The binder covers a mostly helical face of an HPt domain-containing protein from Bacteroidota. On this target surface, a hydrophobic patch of valine, leucine and methionine is bordered by acidic residues and by a helix bearing histidine, lysine and an exposed glycine.

Target sequence: MEHYKHINVELLNEVVDGSKELIRDLAEMFFNQAPIFSLQLDELNSKKDFVALGKLAHKIKGSVSTLGMDKIASKMKELETIAKQGLDQEKYPELIQYFKTTSKDAMVELNDLLKRL

The starting design is a 68-residue minibinder: MIRFRYFKNGDELYALIILPSGRKLLLDSEGNVMLFDEDFIDDGDFEDLEDEEAEEYFRENFPRFFEQ

Folding the sequences together gives this model.
């Protein structure tokens, strides 16, 4: 079993009922969406549209959870919670930066996982 | 067998994907797949759809999920 920093492979396999084809589909969708999520997070924060920022964080949390990315999901849950209340706004840039940096590392791991399917 | 249910929230369509194990995933109209989350459903005015148009939309635009 592969050991990744950002992907819980056991959980991912449970989510997809062991379907290698579904893993490929989810990974490809994430490869396409993660850069868009990053731009959207920056835009919504710069506009101070914190309700929308929280809703986006919720969507990202759900998406990364399908791929077993528990740490990213936890950080997006934190962003969702505080953004929906407009609290702790000084933390938003670091949580967004965490997503941007860590999702790139996770995509490298996903690509390696796809090679081993 | 994978089963599907369809929902609408405002202008946005969703497909609930129910895997043979009973696990639920949510597919939005842009192709994002998420773990099903009751909080997501509770946050919106979701309307259960039973017509063929929603099914055809997702089958036409995201056929990979229907080839399993």
């Amino acid at each position: 079993m592969e050991h990744y920093k950002h992907i819980n492979v056991e959980l991912l396999n449970e989510v997809v009922d062991g379907s290698k084809e579904l893993i490929r589909d989810l990974a490809e969708m994430f490869f396409n969406q993660a850069p868009i999520f990053s731009l959207q997070l920056d835009e919504l924060n710069s506009k101070k549209d914190f309700v929308a920022l929280g809703k986006l964080a919720h969507k990202i949390k759900g998406s990364v959870s399908t791929l077993g990315m528990d740490k990213i999901a936890s950080k997006m849950k934190e962003l969702e919670t505080i953004a929906k209340q407009g609290l702790d706004q000084e933390k938003y840039p670091e949580l967004i930066q965490y997503f941007k940096t860590t999702s790139k590392d996770a995509m490298v791991e996903l690509n390696d996982l796809l090679k081993r399917l | 067998m994978i089963r599907f249910r369809y929902f609408k929230n405002g202008d946005e369509l969703y497909a609930l994907i129910i895997l043979p194990s009973g696990r639920k995933l949510l597919l939005d109209s842009e192709g994002n797949v998420m773990l099903f989350d009751e909080d997501f459903i509770d946050d919106g005015d979701f309307e259960d759809l039973e017509d063929e148009e929603a099914e055809e939309y997702f089958r036409e635009n995201f056929p990979r999920f229907f080839e399993q």

All structures here are computed, and every effect on binding is judged from those predictions rather than measured.

At the start, the binder's fourth strand lies against target Gly62, while binder Leu19 rests on target Val16, Asp17 and Leu22. Mutations always refer to the binder, and each variant is made from and compared with the working design, the best one so far.

What happens when D28Q and R64L remove charges from the starting design?

Result: Predicted binding is about the same, and neither mutation is kept. Binder Gln28 and Leu64 still touch target Lys59 and Asp25 respectively, but the salt bridges at these positions vanish, as does binder Glu30's. New hydrogen bonds to target Ser63 and His58 may compensate.

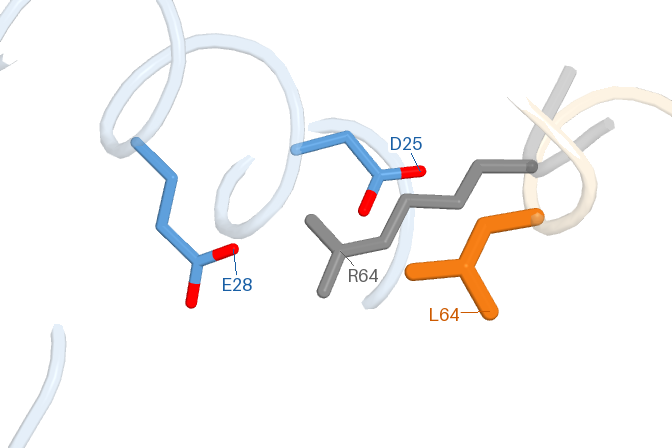
R64L beside target Asp25 and Glu28, with the old side chain gray, the new one orange and target residues blue. In every panel, a dashed line is a polar contact in that particular model; a bond that most other predictions lack is treated as absent in the text.

How does a variant with the loop mutations S21D, E30D and D37P fare?

Result: It is expected to hurt binding and is dropped. Binder Ser21 had hydrogen-bonded to target Asp17, and binder Glu30 had paired with target Lys59. The variant cannot be placed reliably, so repulsion between the new Asp21 and target Asp17 is only a possible cause.

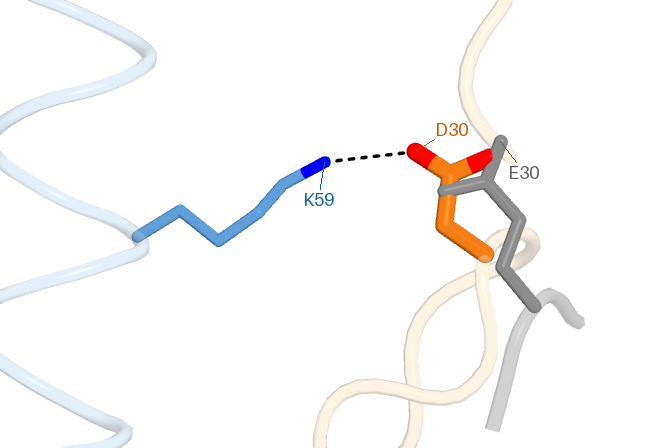
E30D beside target Lys59.

What do E30P, N32F and R64Y do together?

Result: Little change in binding is expected, so the starting design stays. Binder positions 30 and 64 give up their salt bridges, while Phe32 adds packing on target Lys59 and Tyr64 on target Met29. Aromatic contact may offset the lost charge pairing.

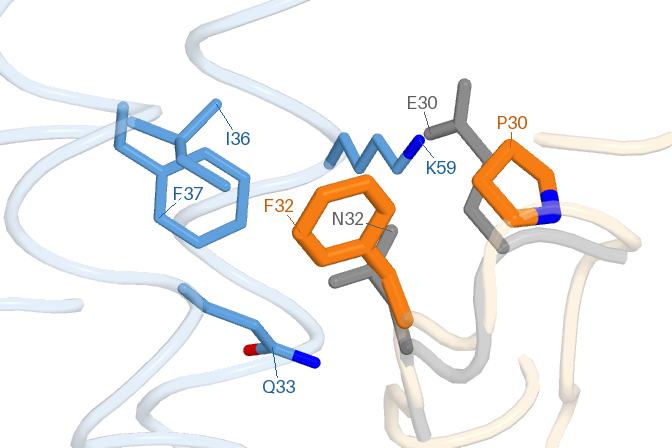
N32F and E30P with target Gln33, Ile36, Phe37 and Lys59.

What follows from L19Y, L35H and R64K?

Result: The combination is expected to hurt and is discarded. Binder Leu19 and Leu35 had covered the region around target Val15 and Val16. More polar rings may suit that surface poorly, though the variant yields no dependable bound structure to check.

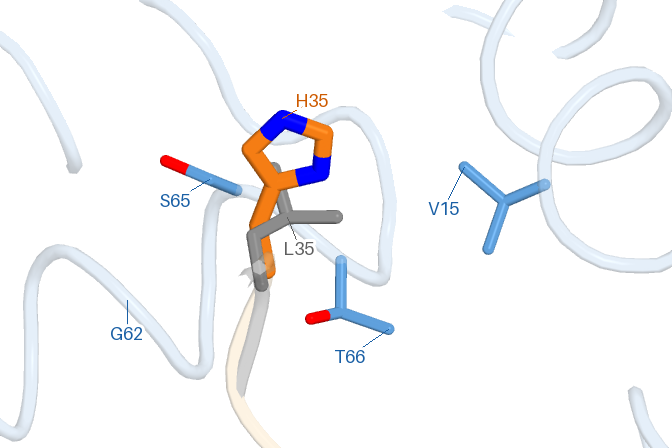
L35H with target Val15, Gly62, Ser65 and Thr66.

How do R23N, N32T and F36Y affect the design?

Result: They are expected to help greatly, and this variant becomes the working design. On the binder's third strand, Asn23 keeps arginine's hydrogen bond to the backbone of target Glu14 and replaces the salt bridge to target Asp17 with a hydrogen bond. On the fourth, Thr32 gains a hydrogen bond to target Gln33 and packing on target Lys59. Binder Tyr36 makes no lasting contact. Short polar side chains may fit these sites better, but no single mutation can be credited.

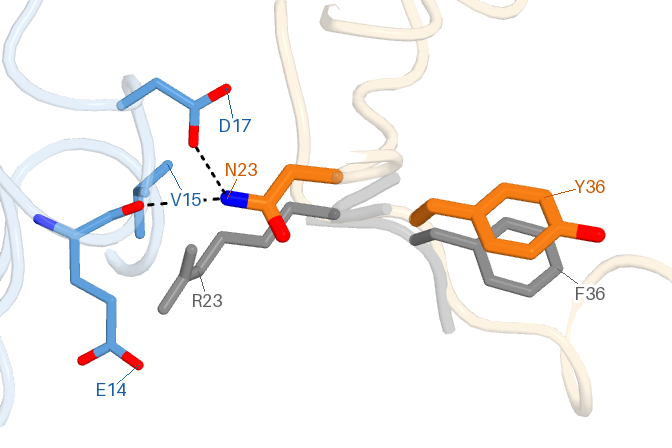
R23N and F36Y, with target Glu14, Val15 and Asp17.

What is the effect of E30L with M34A?

Result: This pair is expected to hurt and is not kept. Binder Leu30 retains a backbone hydrogen bond to target Gln33 but cannot form glutamate's salt bridge to target Lys59. Binder Ala34 also loses methionine's packing on that lysine, suggesting a cost to leaving it less engaged.

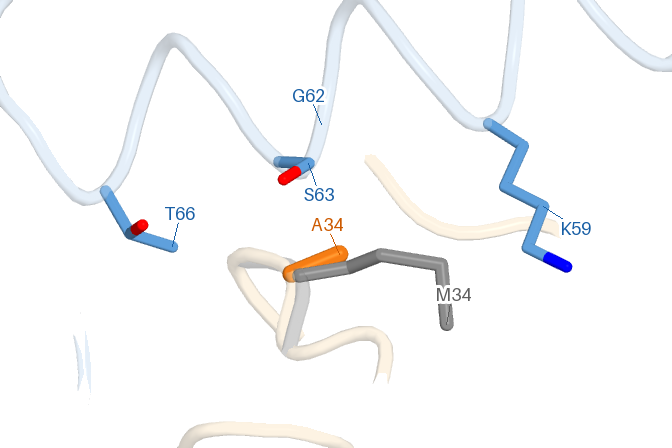
M34A with target Lys59, Gly62, Ser63 and Thr66.

What if V33F and L35F put aromatic rings on the fourth strand?

Result: The predicted effect is neutral, and the working design stands. Binder Phe33 reaches beyond valine's partners to target Phe30, Ser63, Thr66 and Leu67, but binder Phe35 loses leucine's backbone hydrogen bond with target Gly62. Gains and losses may cancel.

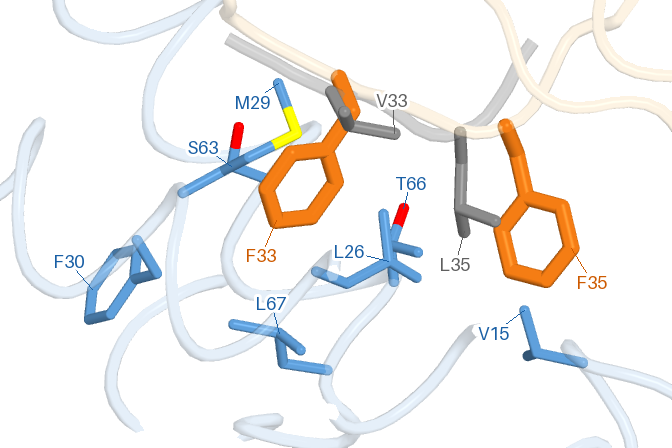
V33F and L35F with target Val15, Leu26, Met29, Phe30, Ser63, Thr66 and Leu67.

How does the design respond to L19V and R64K?

Result: Computed binding hardly shifts, and neither is adopted. Binder Val19 touches target Asp17 but no longer Val16 or Leu22, and binder Lys64 pairs with target Glu28 but no longer Asp25. The contacts do not explain why these losses are tolerated.

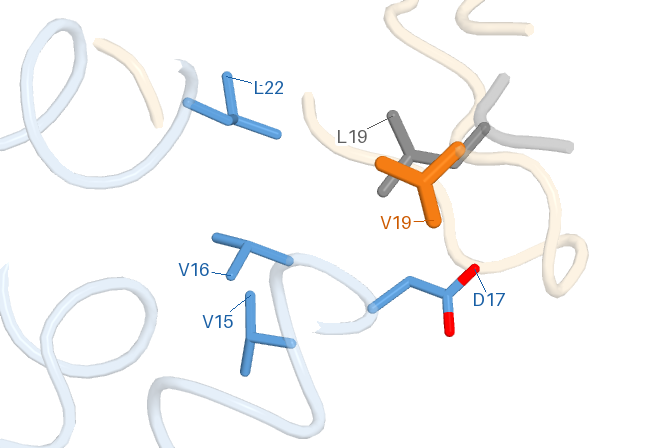
L19V with target Val15, Val16, Asp17 and Leu22.

What comes of L19Q, F62V and F65W?

Result: These mutations are expected to hurt and are left behind. Binder Gln19 trades packing on target Val16 and Leu22 for a hydrogen bond to the backbone of target Val15. Binder positions 62 and 65 both leave target Met29, although Trp65 reaches target Leu26. Reduced hydrophobic cover is a plausible cause.

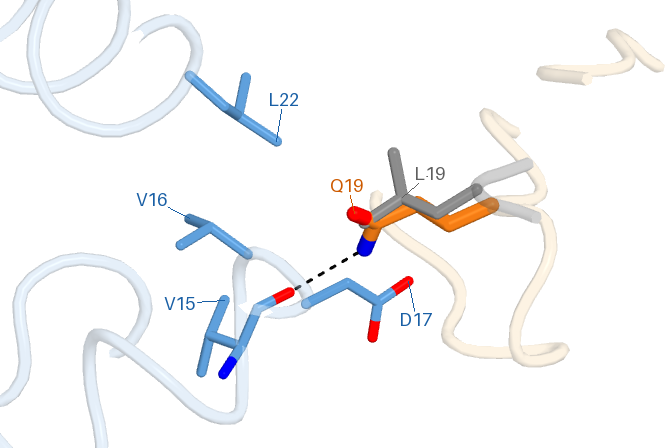
L19Q near target Val15, Val16, Asp17 and Leu22.

Where do L19K and L35P leave the design?

Result: They are expected to hurt badly and are rejected. No trustworthy bound arrangement emerges. Lysine would bring a charge to where leucine met target Val16 and Leu22, and proline lacks the backbone NH that could bond to target Gly62, so either may contribute.

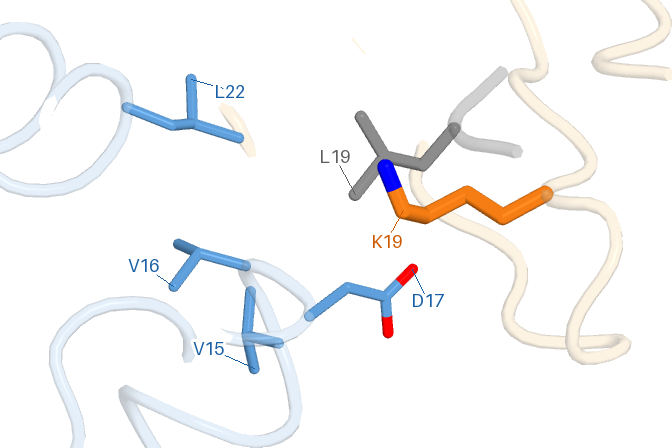
L19K with target Val15, Val16, Asp17 and Leu22.

What happens with V33A and L35I?

Result: The pair is expected to help, and both enter the working design. Binder Ala33 only grazes target Leu26 and Met29, where valine had packed, while binder Ile35 preserves leucine's contacts. Binder Leu25 and Leu27 now reach target Leu26 and Met29 respectively, perhaps because the smaller alanine lets the neighboring strand settle closer.

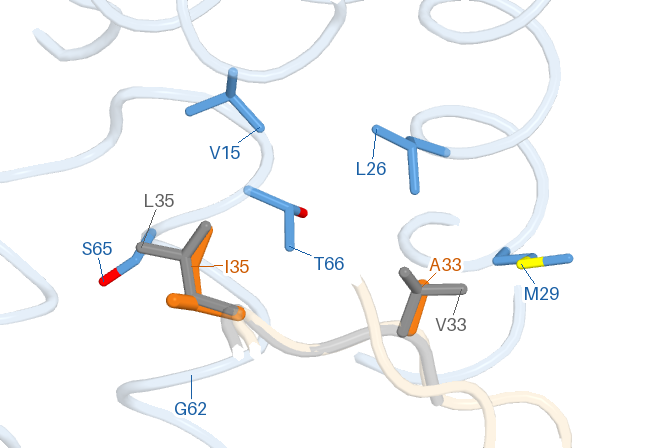
L35I and V33A with target Val15, Leu26, Met29, Gly62, Ser65 and Thr66.

How does L19F fare alongside S29A?

Result: Together they are expected to hurt, so neither stays. Binder Phe19 has the same partners as leucine, and position 29 has no steady partner either way. However, binder Asn23 and Ile35 lose contacts with target Val15, and binder Glu30 loses its salt bridge. The larger ring may displace its neighbors.

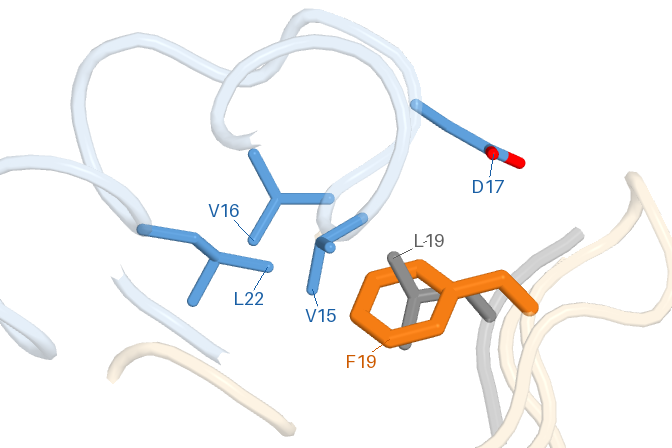
L19F with target Val15, Val16, Asp17 and Leu22.

What about L19F with F40T and Y57F?

Result: This set is also expected to hurt and is dropped. Binder Thr40 gains a hydrogen bond to target His58, and binder Phe57 makes no steady contact. Meanwhile, binder Asn23 loses its bond to target Val15, Leu27 its packing on target Met29, and Arg64 its salt bridge to target Glu28.

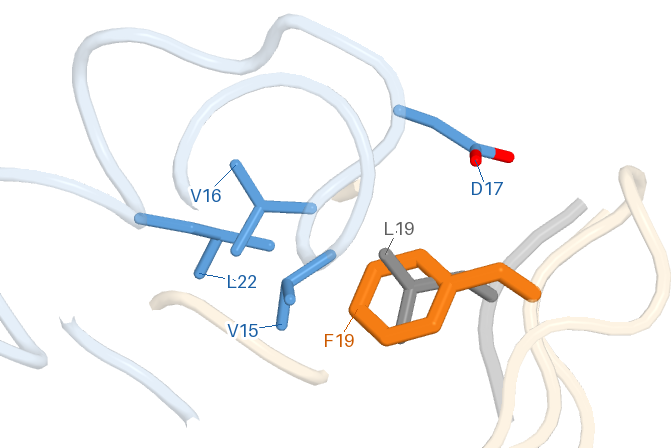
L19F beside target Val15, Val16, Asp17 and Leu22.

And if L19F and F40T come with F62Y?

Result: The variant is expected to hurt, leaving the working design unchanged. Binder Tyr62 rests against target Met29, which phenylalanine only brushed, but binder Asn23 again loses its bond to target Val15. That loss recurs in every Phe19 variant, which casts suspicion on the ring without isolating it.

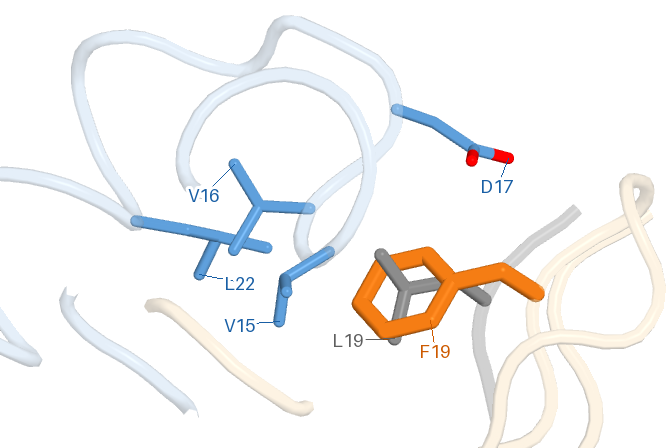
L19F near target Val15, Val16, Asp17 and Leu22.

What do Y6F, D39S and F46I do?

Result: They are expected to help, and all are carried forward. None of these positions, in the binder's first strand and loops, steadily touches the target before or after, and binder Asp37 loses its hydrogen bond to target His58. The contacts do not account for the gain.

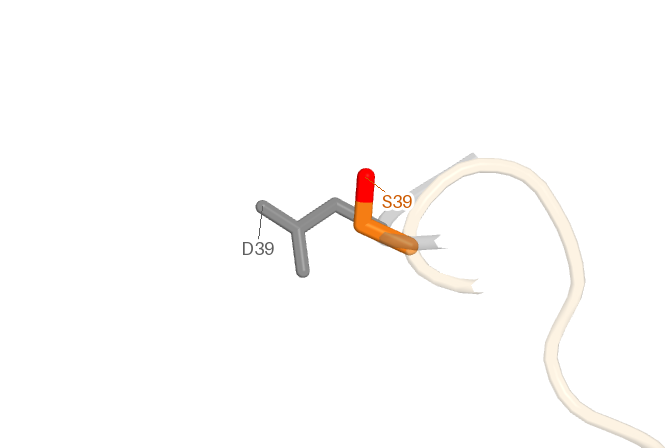
D39S, with no target residue close enough to be drawn.

What is the outcome of I35L with F62Y?

Result: These mutations are expected to help and join the working design. Binder Leu35 keeps the backbone bond with target Gly62, though it leaves target Val15. Binder Tyr62 and Ala33 now lie against target Met29, binder Met34 meets target Lys59, and binder Asp37 regains target His58. Better cover of the target methionine may be part of the benefit.

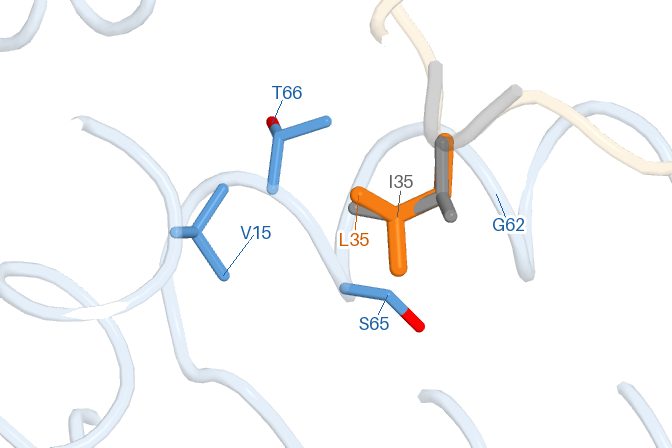
I35L with target Val15, Gly62, Ser65 and Thr66.

How do K8Y, N23R and M34F change things?

Result: They are expected to hurt severely and are discarded. Binder Arg23 touches target Val15 without asparagine's hydrogen bond to its backbone, binder Phe34 loses methionine's contact with target Lys59, and binder Tyr8 has no steady partner. Binder Leu35 also loses its backbone bond with target Gly62, suggesting a poorly seated fourth strand.

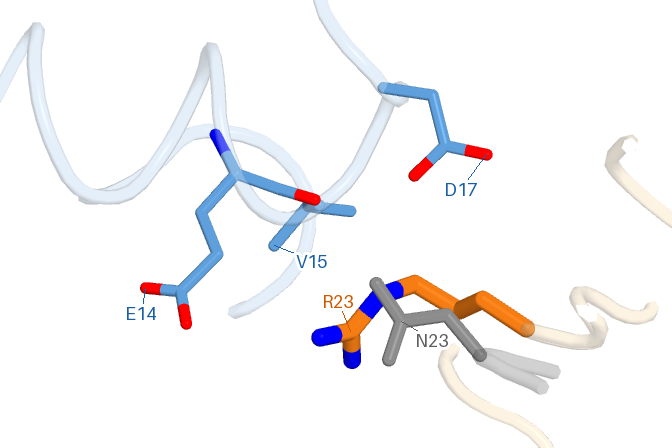
N23R with target Glu14, Val15 and Asp17.

What happens with M34I, L35M and R64H?

Result: The changes are expected to hurt, and none is retained. Binder Met35 keeps leucine's contacts and adds target Val15, but binder Ile34 no longer reaches target Lys59. Binder His64 swaps arginine's salt bridges for hydrogen bonds to target Glu21 and Asp25. Since earlier variants tolerated replacing Arg64, position 34 may matter more here.

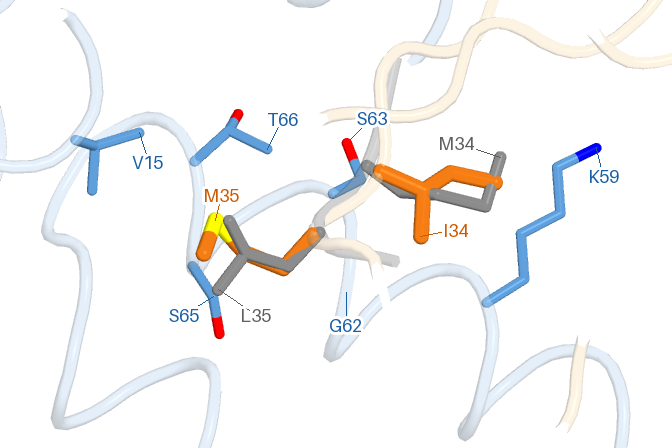
L35M and M34I with target Val15, Lys59, Gly62, Ser63, Ser65 and Thr66.

What if D37Q and F40E move a negative charge along a binder loop?

Result: The move is expected to hurt and is not adopted. Binder Gln37 loses aspartate's hydrogen bond to target His58, which binder Glu40 only skims. Binder Glu38 gains a backbone hydrogen bond to that histidine, but binder Leu35 loses its bond with target Gly62, so a loop shift may disturb the adjoining strand.

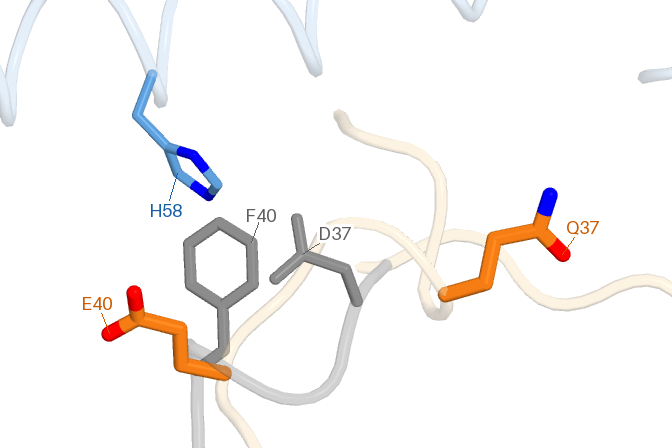
F40E and D37Q with target His58.

The best design overall is the working design reached with I35L and F62Y, and it is predicted to bind far better than the start. It carries Y6F, R23N, N32T, V33A, F36Y, D39S, F46I and F62Y, with position 35 back at leucine.

Final sequence: MIRFRFFKNGDELYALIILPSGNKLLLDSEGTAMLYDESFIDDGDIEDLEDEEAEEYFRENYPRFFEQ

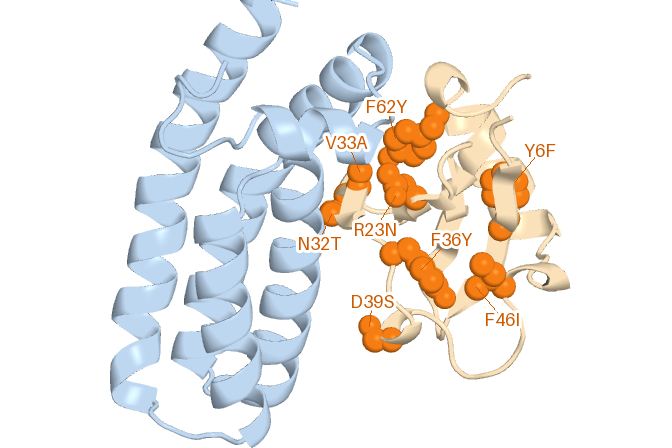
The whole final complex, with the target pale blue, the binder pale orange and side chains that differ from the start as orange spheres.

The predictions favor a binder whose fourth strand sits closely against the target helix, although mutations always came in groups and individual preferences remain inferences. Leucine or isoleucine at binder position 35 supports a backbone hydrogen bond with target Gly62 and covers target Ser65 and Thr66. Beside it, the favored binder residues are a small Ala33, a Thr32 that bonds to target Gln33, and a flexible Met34 that reaches target Lys59.

Around this strand, the predictions favor an aliphatic Leu19 against target Val16 and Leu22, and short polar Ser21 and Asn23 for target Asp17 and the nearby backbone. Binder Leu27, Tyr62 and Phe65 cover target Met29, and binder Asp37 bonds to target His58. Binder Asp28 and Glu30 pair with target Lys59, and binder Arg64 with target Asp25 and Glu28, though these salt bridges appear more replaceable.

The predictions argue against aromatic, polar or charged residues at binder position 19, histidine or proline at 35, an acid at 21, and replacing Met34. They also give no assurance that a bulkier side chain helps merely because it touches more of the target.